User: Which surface of the target, a cupin domain-containing protein from Burkholderiaceae, does this nanobody cover?

Target: MGLVTVDDRQRYAIDARDWMPMKIGEAALPGFFWIPVSGDESGAWASYWMKLEPGARSVMHRHGATELLLILEGVFSDADGADYHAGEVVTYAAGSTHSSYSATGCIVLVVTAADSRVAA

Starting nanobody: QVQLVESGGGLVQAGGSLRLSCAASGFTSVFYTMGWYRQAPGKEREFVAAILSVISMPYYADSVKGRFTISRDNAKNTVYLQMNSLKPEDTAVYYCAVEVYESGGRPRSEQYWGQGTQVTVSS

Modelled complex:
Amino acid sequence: MGLVTVDDRQRYAIDARDWMPMKIGEAALPGFFWIPVSGDESGAWASYWMKLEPGARSVMHRHGATELLLILEGVFSDADGADYHAGEVVTYAAGSTHSSYSATGCIVLVVTAADSRVAA
Amino acid sequence: QVQLVESGGGLVQAGGSLRLSCAASGFTSVFYTMGWYRQAPGKEREFVAAILSVISMPYYADSVKGRFTISRDNAKNTVYLQMNSLKPEDTAVYYCAVEVYESGGRPRSEQYWGQGTQVTVSS
Repeated sequence: MGLVTVDDRQRYAIDARDWMPMKIGEAALPGFFWIPVSGDESGAWASYWMKLEPGARSVMHRHGATELLLILEGVFSDADGADYHAGEVVTYAAGSTHSSYSATGCIVLVVTAADSRVAA
Repeated sequence: QVQLVESGGGLVQAGGSLRLSCAASGFTSVFYTMGWYRQAPGKEREFVAAILSVISMPYYADSVKGRFTISRDNAKNTVYLQMNSLKPEDTAVYYCAVEVYESGGRPRSEQYWGQGTQVTVSS
């Protein structure tokens, strides 16, 4: 029966130099940046930091799995007018559809499945 | 040793359909993009479609939107490209590509390519 060792844990912290533009192949998501954090090897869950620049907006999209966001800084907004502030958590059920934006910019932690199915 | 195995290419008449498959192995990161590029004779390789592992929405090049659909089998680490309404200008070698992202204190990525599969669309 083993206790936690230094090999059993990993610390992650945001370093501003590490922000990568979020892209899918050659398709960039304007104003979206991310830093991968960690996930389960099976892909059952994965986590990453995400930064939205002021005015960044996503297209309408469907969640392939439950998605959890923890707001770290700024305001994260849904297109229906709901706003979420630092310290708040919002979850999106699998199968839900929305678009989102941040007028002022924000930083969030996202947790979701790494191999989410995509709508055909 | 990342390996990408493509299949499904061939010869088809204009207006027809083909389905490409790409099975990936040899990496353990859950952060990756898988997708398809193509290269026609005398042209540069161009992006076709891709999925990022942590995003629900695929992205497509404009030239294939509405005709091609990329999908993924969660259990098999495999992506598919369903190609419908094929045109002679779709003739190319199609390459599977994976971009694998490392997590930790300094993010970086590495891109890997398959050997390609020929798609020929006759008029």

Reply: It covers the target's strands around W34 and Y48, the loop from M20 to L29, and patches near H61 and D115. Numbering is sequential along each chain, with no antibody scheme. All structures and outcomes here are computed, and none is measured.

User: Each candidate mutates the best binder so far, the parent sequence. Should L52E with I55M bind worse than that parent?

Reply: Yes, it is predicted to bind worse. Binder L52 rests against target I24 and W34, and binder I55 against M22 and I24. Both replacements lose these contacts and the binder moves. This greasy patch probably suits a charged glutamate poorly, though neither mutation is tested alone.

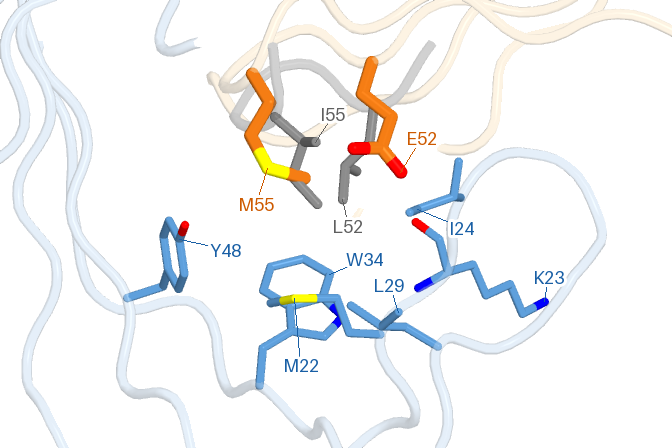
L52E and I55M near target M22, I24 and W34, with old side chains gray, new ones orange and target residues blue. Dashes in these pictures mark polar contacts in a single prediction; the text goes by what most predictions agree on, which may be fewer bonds.

User: Does the F31S, Y59W, S103G candidate bind more tightly?

Reply: No, predicted binding is essentially unchanged. Binder F31 spans target W34, P36 to S38 and A46 to Y48, while serine keeps only W34 and P36. Binder G103 loses the hydrogen bond to target V37. Tryptophan at 59 still covers the target loop, and new bonds to that loop in a shifted pose may compensate.

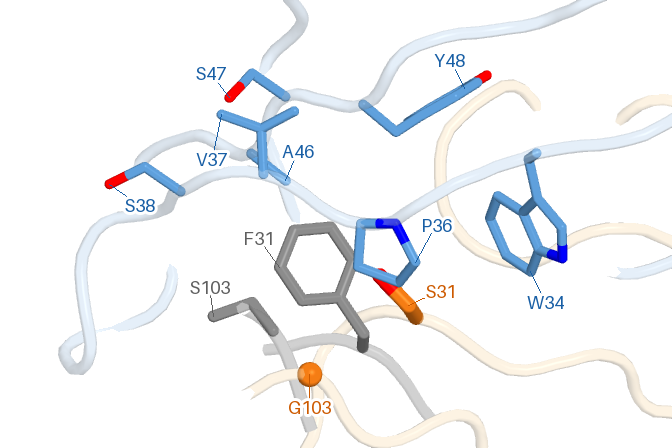
F31S and S103G beside target W34, P36, V37 and Y48.

User: Describe the change in predicted affinity from Y32R with S56R.

Reply: It falls sharply. Binder R32 gains a salt bridge to target D115, but R56 loses serine's hydrogen bond to the target G64 backbone. The bulky arginine may fit poorly there; evidently a new salt bridge does not guarantee a gain.

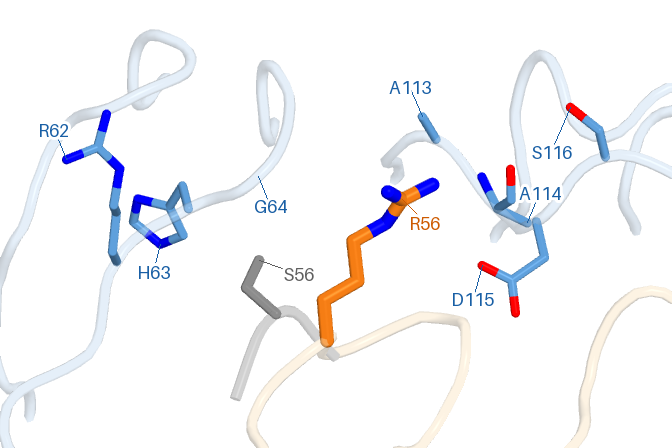
S56R near target G64, A114 and D115.

User: Should S56I with R106S bind worse than the parent sequence?

Reply: No, it should bind about the same. Isoleucine trades the hydrogen bond to target G64 for simple contact, suggesting that bond is dispensable. Binder position 106 only grazes target D18 either way.

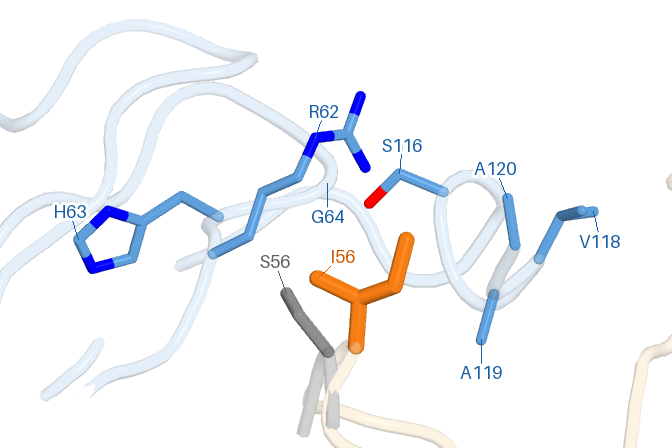
S56I beside target R62, H63 and G64.

User: Is binding tighter with F31Q, Y32K and S56A?

Reply: No, modelled binding is weaker. Binder Q31 bonds to the target S47 backbone but covers less of the strands than phenylalanine. Binder K32 finds no lasting partner, and A56 loses the bond to target G64. The binder also moves, so no single cause stands out.

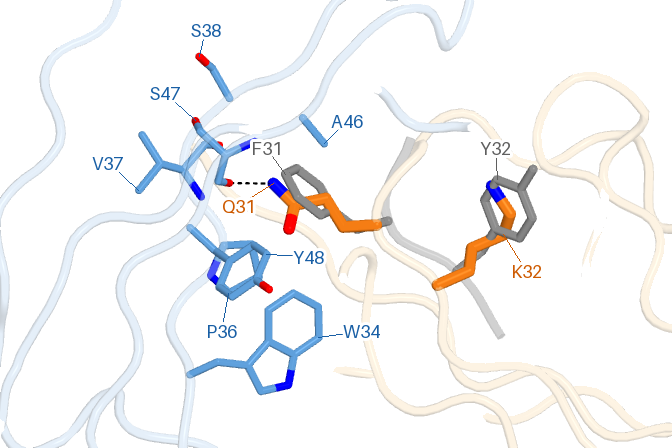
F31Q and Y32K near target W34, P36 and S47.

User: What happens to affinity with V30I and S53A?

Reply: Predicted affinity holds steady. Binder position 30 moves from target E41 and A114 to A46, and position 53 loses its backbone bond to target D115. The binder resettles with new bonds to target K23 and I24, which may offset that loss.

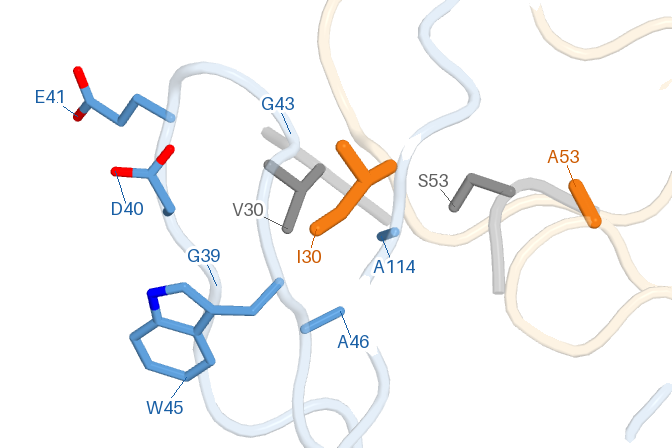
V30I and S53A near target E41, A46 and A114.

User: Should the F31T, S53M, Y101E candidate bind worse?

Reply: Yes, far worse in the prediction, with no reliable placement on the target. In the parent, binder F31 covers the strands, S53 bonds to target D115, and Y101 lies against target M20 and W34. Removing both rings around W34 plausibly costs too much hydrophobic contact.

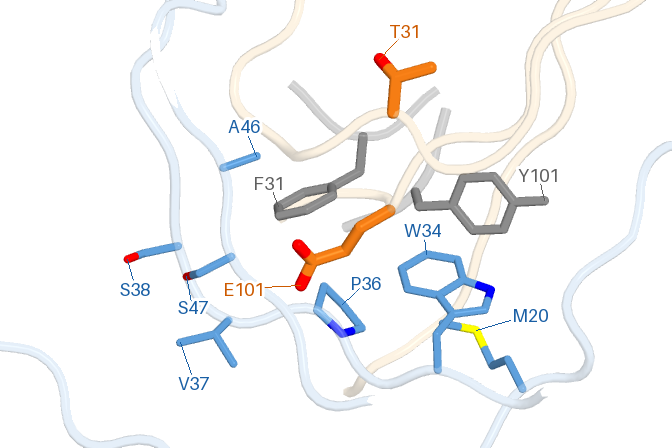
F31T and Y101E with target M20, W34 and P36.

User: Do L52H, S53T and V54H tighten binding?

Reply: No, binding is expected to be much weaker. Binder H52 loses target I24 and only brushes W34, T53 loses the backbone bond to target D115, and H54 leaves target Y48 for A46, T112 and A114. Polar rings may be poor substitutes for aliphatic side chains here.

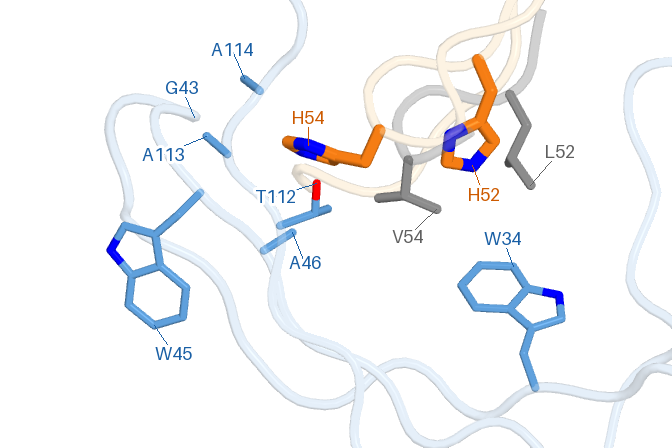
V54H and L52H near target W34, A46, T112 and A114.

User: How does affinity respond to I55G, M57S and Q111E?

Reply: Predicted affinity rises, and this candidate becomes the parent sequence. Binder G55 gives up target M22 and I24, and S57 retains only light contact with target H61. Binder E111 bonds to the target G25 backbone, where glutamine had no stable partner. In the shifted pose, binder T33 and Y37 bond to the backbone of target K23 and I24. Smaller side chains may allow this reseating, but the three mutations share the credit.

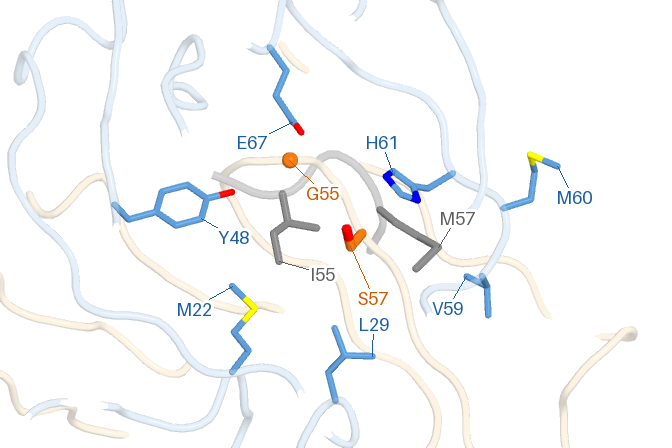
I55G and M57S near target M22, Y48, V59 and H61.

User: Should V54I with Y59V bind worse than this new parent?

Reply: Yes, it should bind far worse. Binder V54 now nestles among target W34, Y48, T112 and A114, whereas isoleucine keeps only Y48 and A114. Binder Y59 bonds to the backbone of target I24 and A27, which valine's side chain cannot do. Either loss could matter.

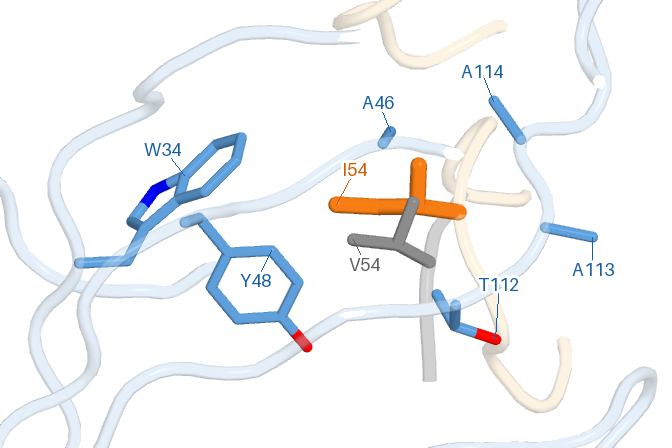
V54I among target W34, Y48, T112 and A114.

User: Does the T28N, P58I, G105R candidate bind more tightly?

Reply: No, computed binding is much weaker. Binder positions 28 and 105 make no persistent contact before or after. Binder P58 sits against target V59 and H61, while isoleucine instead forms a backbone bond with target R62. Losing proline's rigidity may disturb CDR2, and the grip on the target loop loosens too.

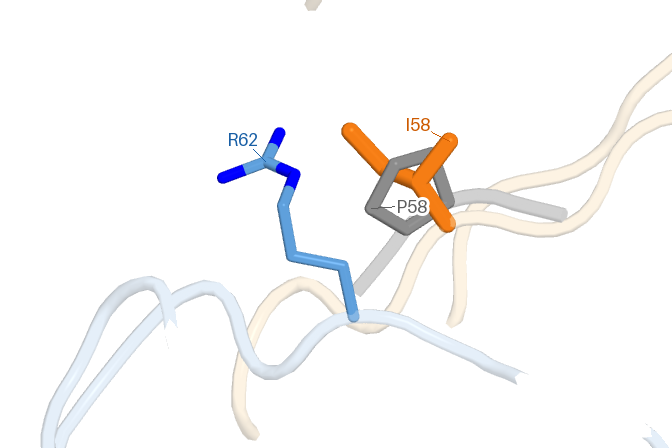
P58I near target R62, with the old binder overlaid on the new pose.

User: Describe the effect of Y59L, R106P and S109A on affinity.

Reply: Predicted affinity drops steeply. Binder L59 still touches target I24 and A27 but loses tyrosine's hydrogen bonds and its reach to A28 and L29. Binder P106 loses the salt bridge that arginine makes to target D18 in this parent, and A109 loses only faint contacts. Like valine, leucine may be a poor stand-in for the ring at 59.

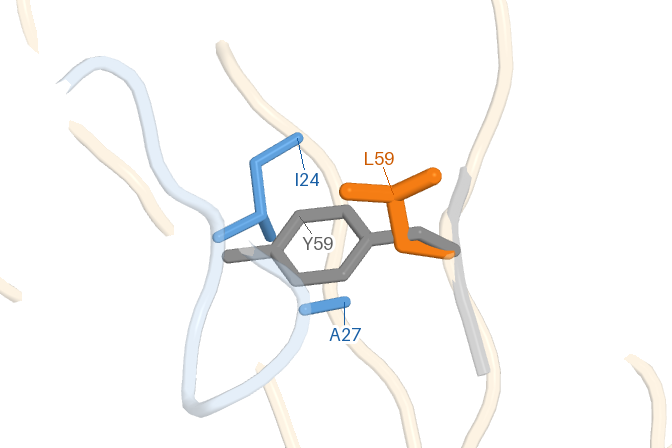
Y59L near target I24 and A27, with the old binder overlaid on the new pose.

User: Should T33V with S56G bind worse?

Reply: No, it should bind better, and both mutations are carried forward. Binder T33 bonds to the target K23 backbone; valine, similar in size but nonpolar, instead lies along M22, K23 and I24. Binder G56 stays at the margin, while neighboring S57 gains a hydrogen bond to target H61. Better hydrophobic fit and a more pliable CDR2 could both contribute.

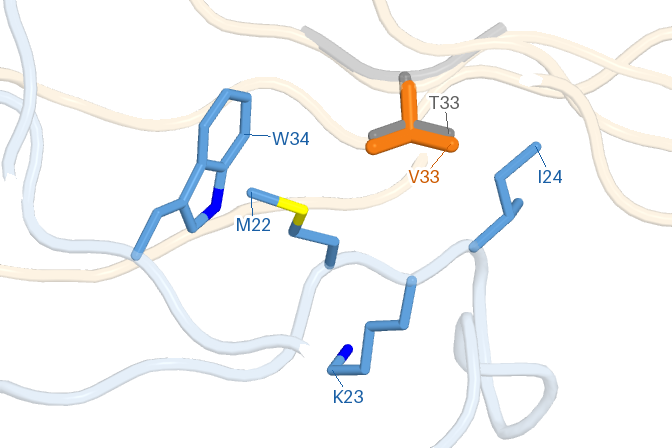
T33V beside target M22, K23 and I24.

User: Is binding tighter with V30I and P58T?

Reply: No, it is predicted to be far weaker. Binder I30 loses valine's contact with target A114, and T58 swaps target V59 and H61 for a backbone bond to R62. The binder shifts, breaking its S57 bond to target H61. V30I was tolerated in an earlier combination, so suspicion leans toward P58T.

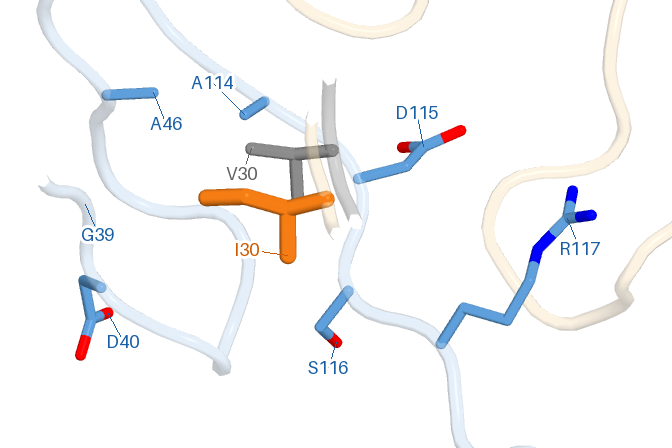
V30I near target G39, A46 and A114.

User: What does P58T with V100I do to affinity?

Reply: Predicted affinity falls sharply. Binder position 100 has no regular target contact with either side chain. Binder T58 again bonds to target R62, and the repositioned binder loses contacts between V33 and target K23, and between A50 and target I24. The recurring pattern suggests that proline holds CDR2 in a favorable arrangement.

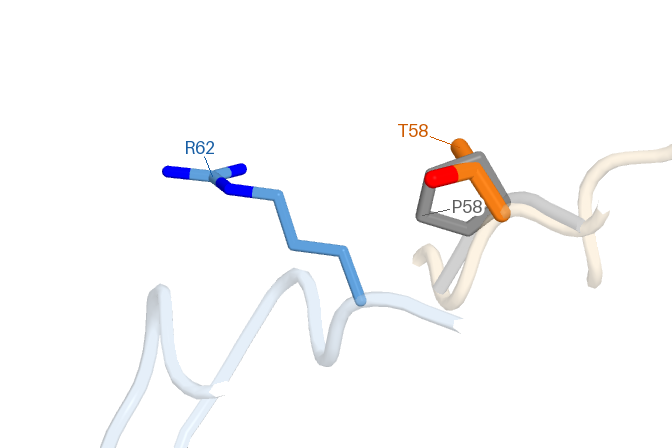
P58T near target R62, with the old binder overlaid on the new pose.

User: Should the F27Y, F31N, S109Y candidate bind worse?

Reply: Yes, it is expected to bind far worse, and no dependable complex emerges. In the parent, binder F27 makes no sustained contact, S109 skims target M20 and K23, and F31 covers the strands. Losing that ring is a plausible cause, although the earlier F31S candidate held level, so the other mutations may matter.

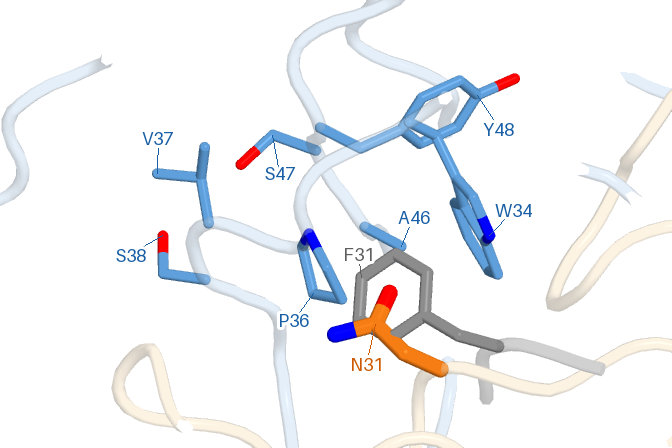
F31N with target W34, P36, A46 and Y48.

User: Do V33W, V54I and E102R give tighter binding?

Reply: No, modelled binding is much weaker. Binder W33 keeps target I24 but loses M22 and K23, and I54 loses target W34 and A114. Binder position 102 remains only loosely against target P36. The larger side chains probably displace the binder from sites that valine fits.

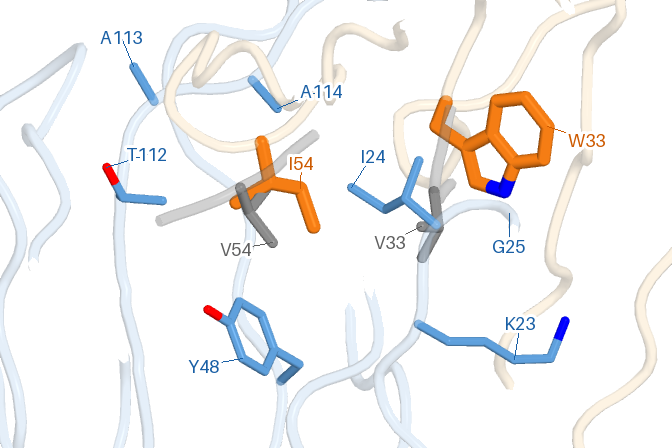
V54I and V33W near target K23, I24, Y48 and T112.

User: Which design is best overall, and what does this target want?

Reply: The best carries T33V, I55G, S56G, M57S and Q111E. It is predicted to bind far better than the start, with a confidently modelled interface.

Final nanobody: QVQLVESGGGLVQAGGSLRLSCAASGFTSVFYVMGWYRQAPGKEREFVAAILSVGGSPYYADSVKGRFTISRDNAKNTVYLQMNSLKPEDTAVYYCAVEVYESGGRPRSEEYWGQGTQVTVSS

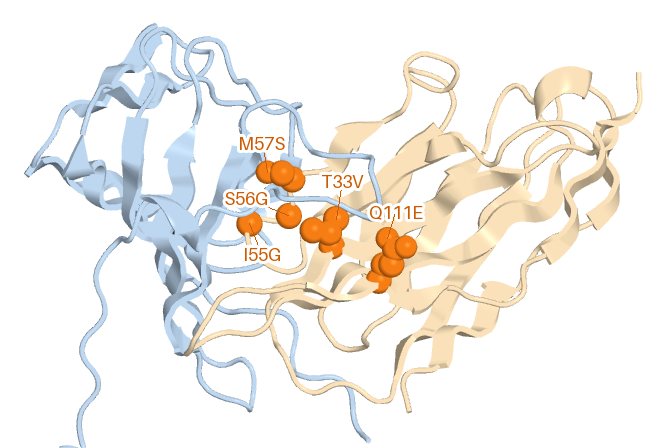
The final complex, with the target pale blue, the binder pale orange and side chains that differ from the start as orange spheres.

The predictions favor hydrophobic cover around target W34, from aromatic binder F31 and Y101 and compact V54. Along target M22 to I24, they favor nonpolar binder V33, A50 and L52. That loop also takes polar partners: binder Y37, Y59 and Y101 bond to its backbone, E99 pairs with target K23, and E111 bonds to target G25. Near target H61, they favor small binder residues at 55 to 57, followed by proline at 58.

They disfavor replacing that proline, polar residues at binder 52, larger ones at 54, tryptophan at 33 and aliphatic residues at 59. Because every candidate combines mutations, these preferences for individual positions remain inferences.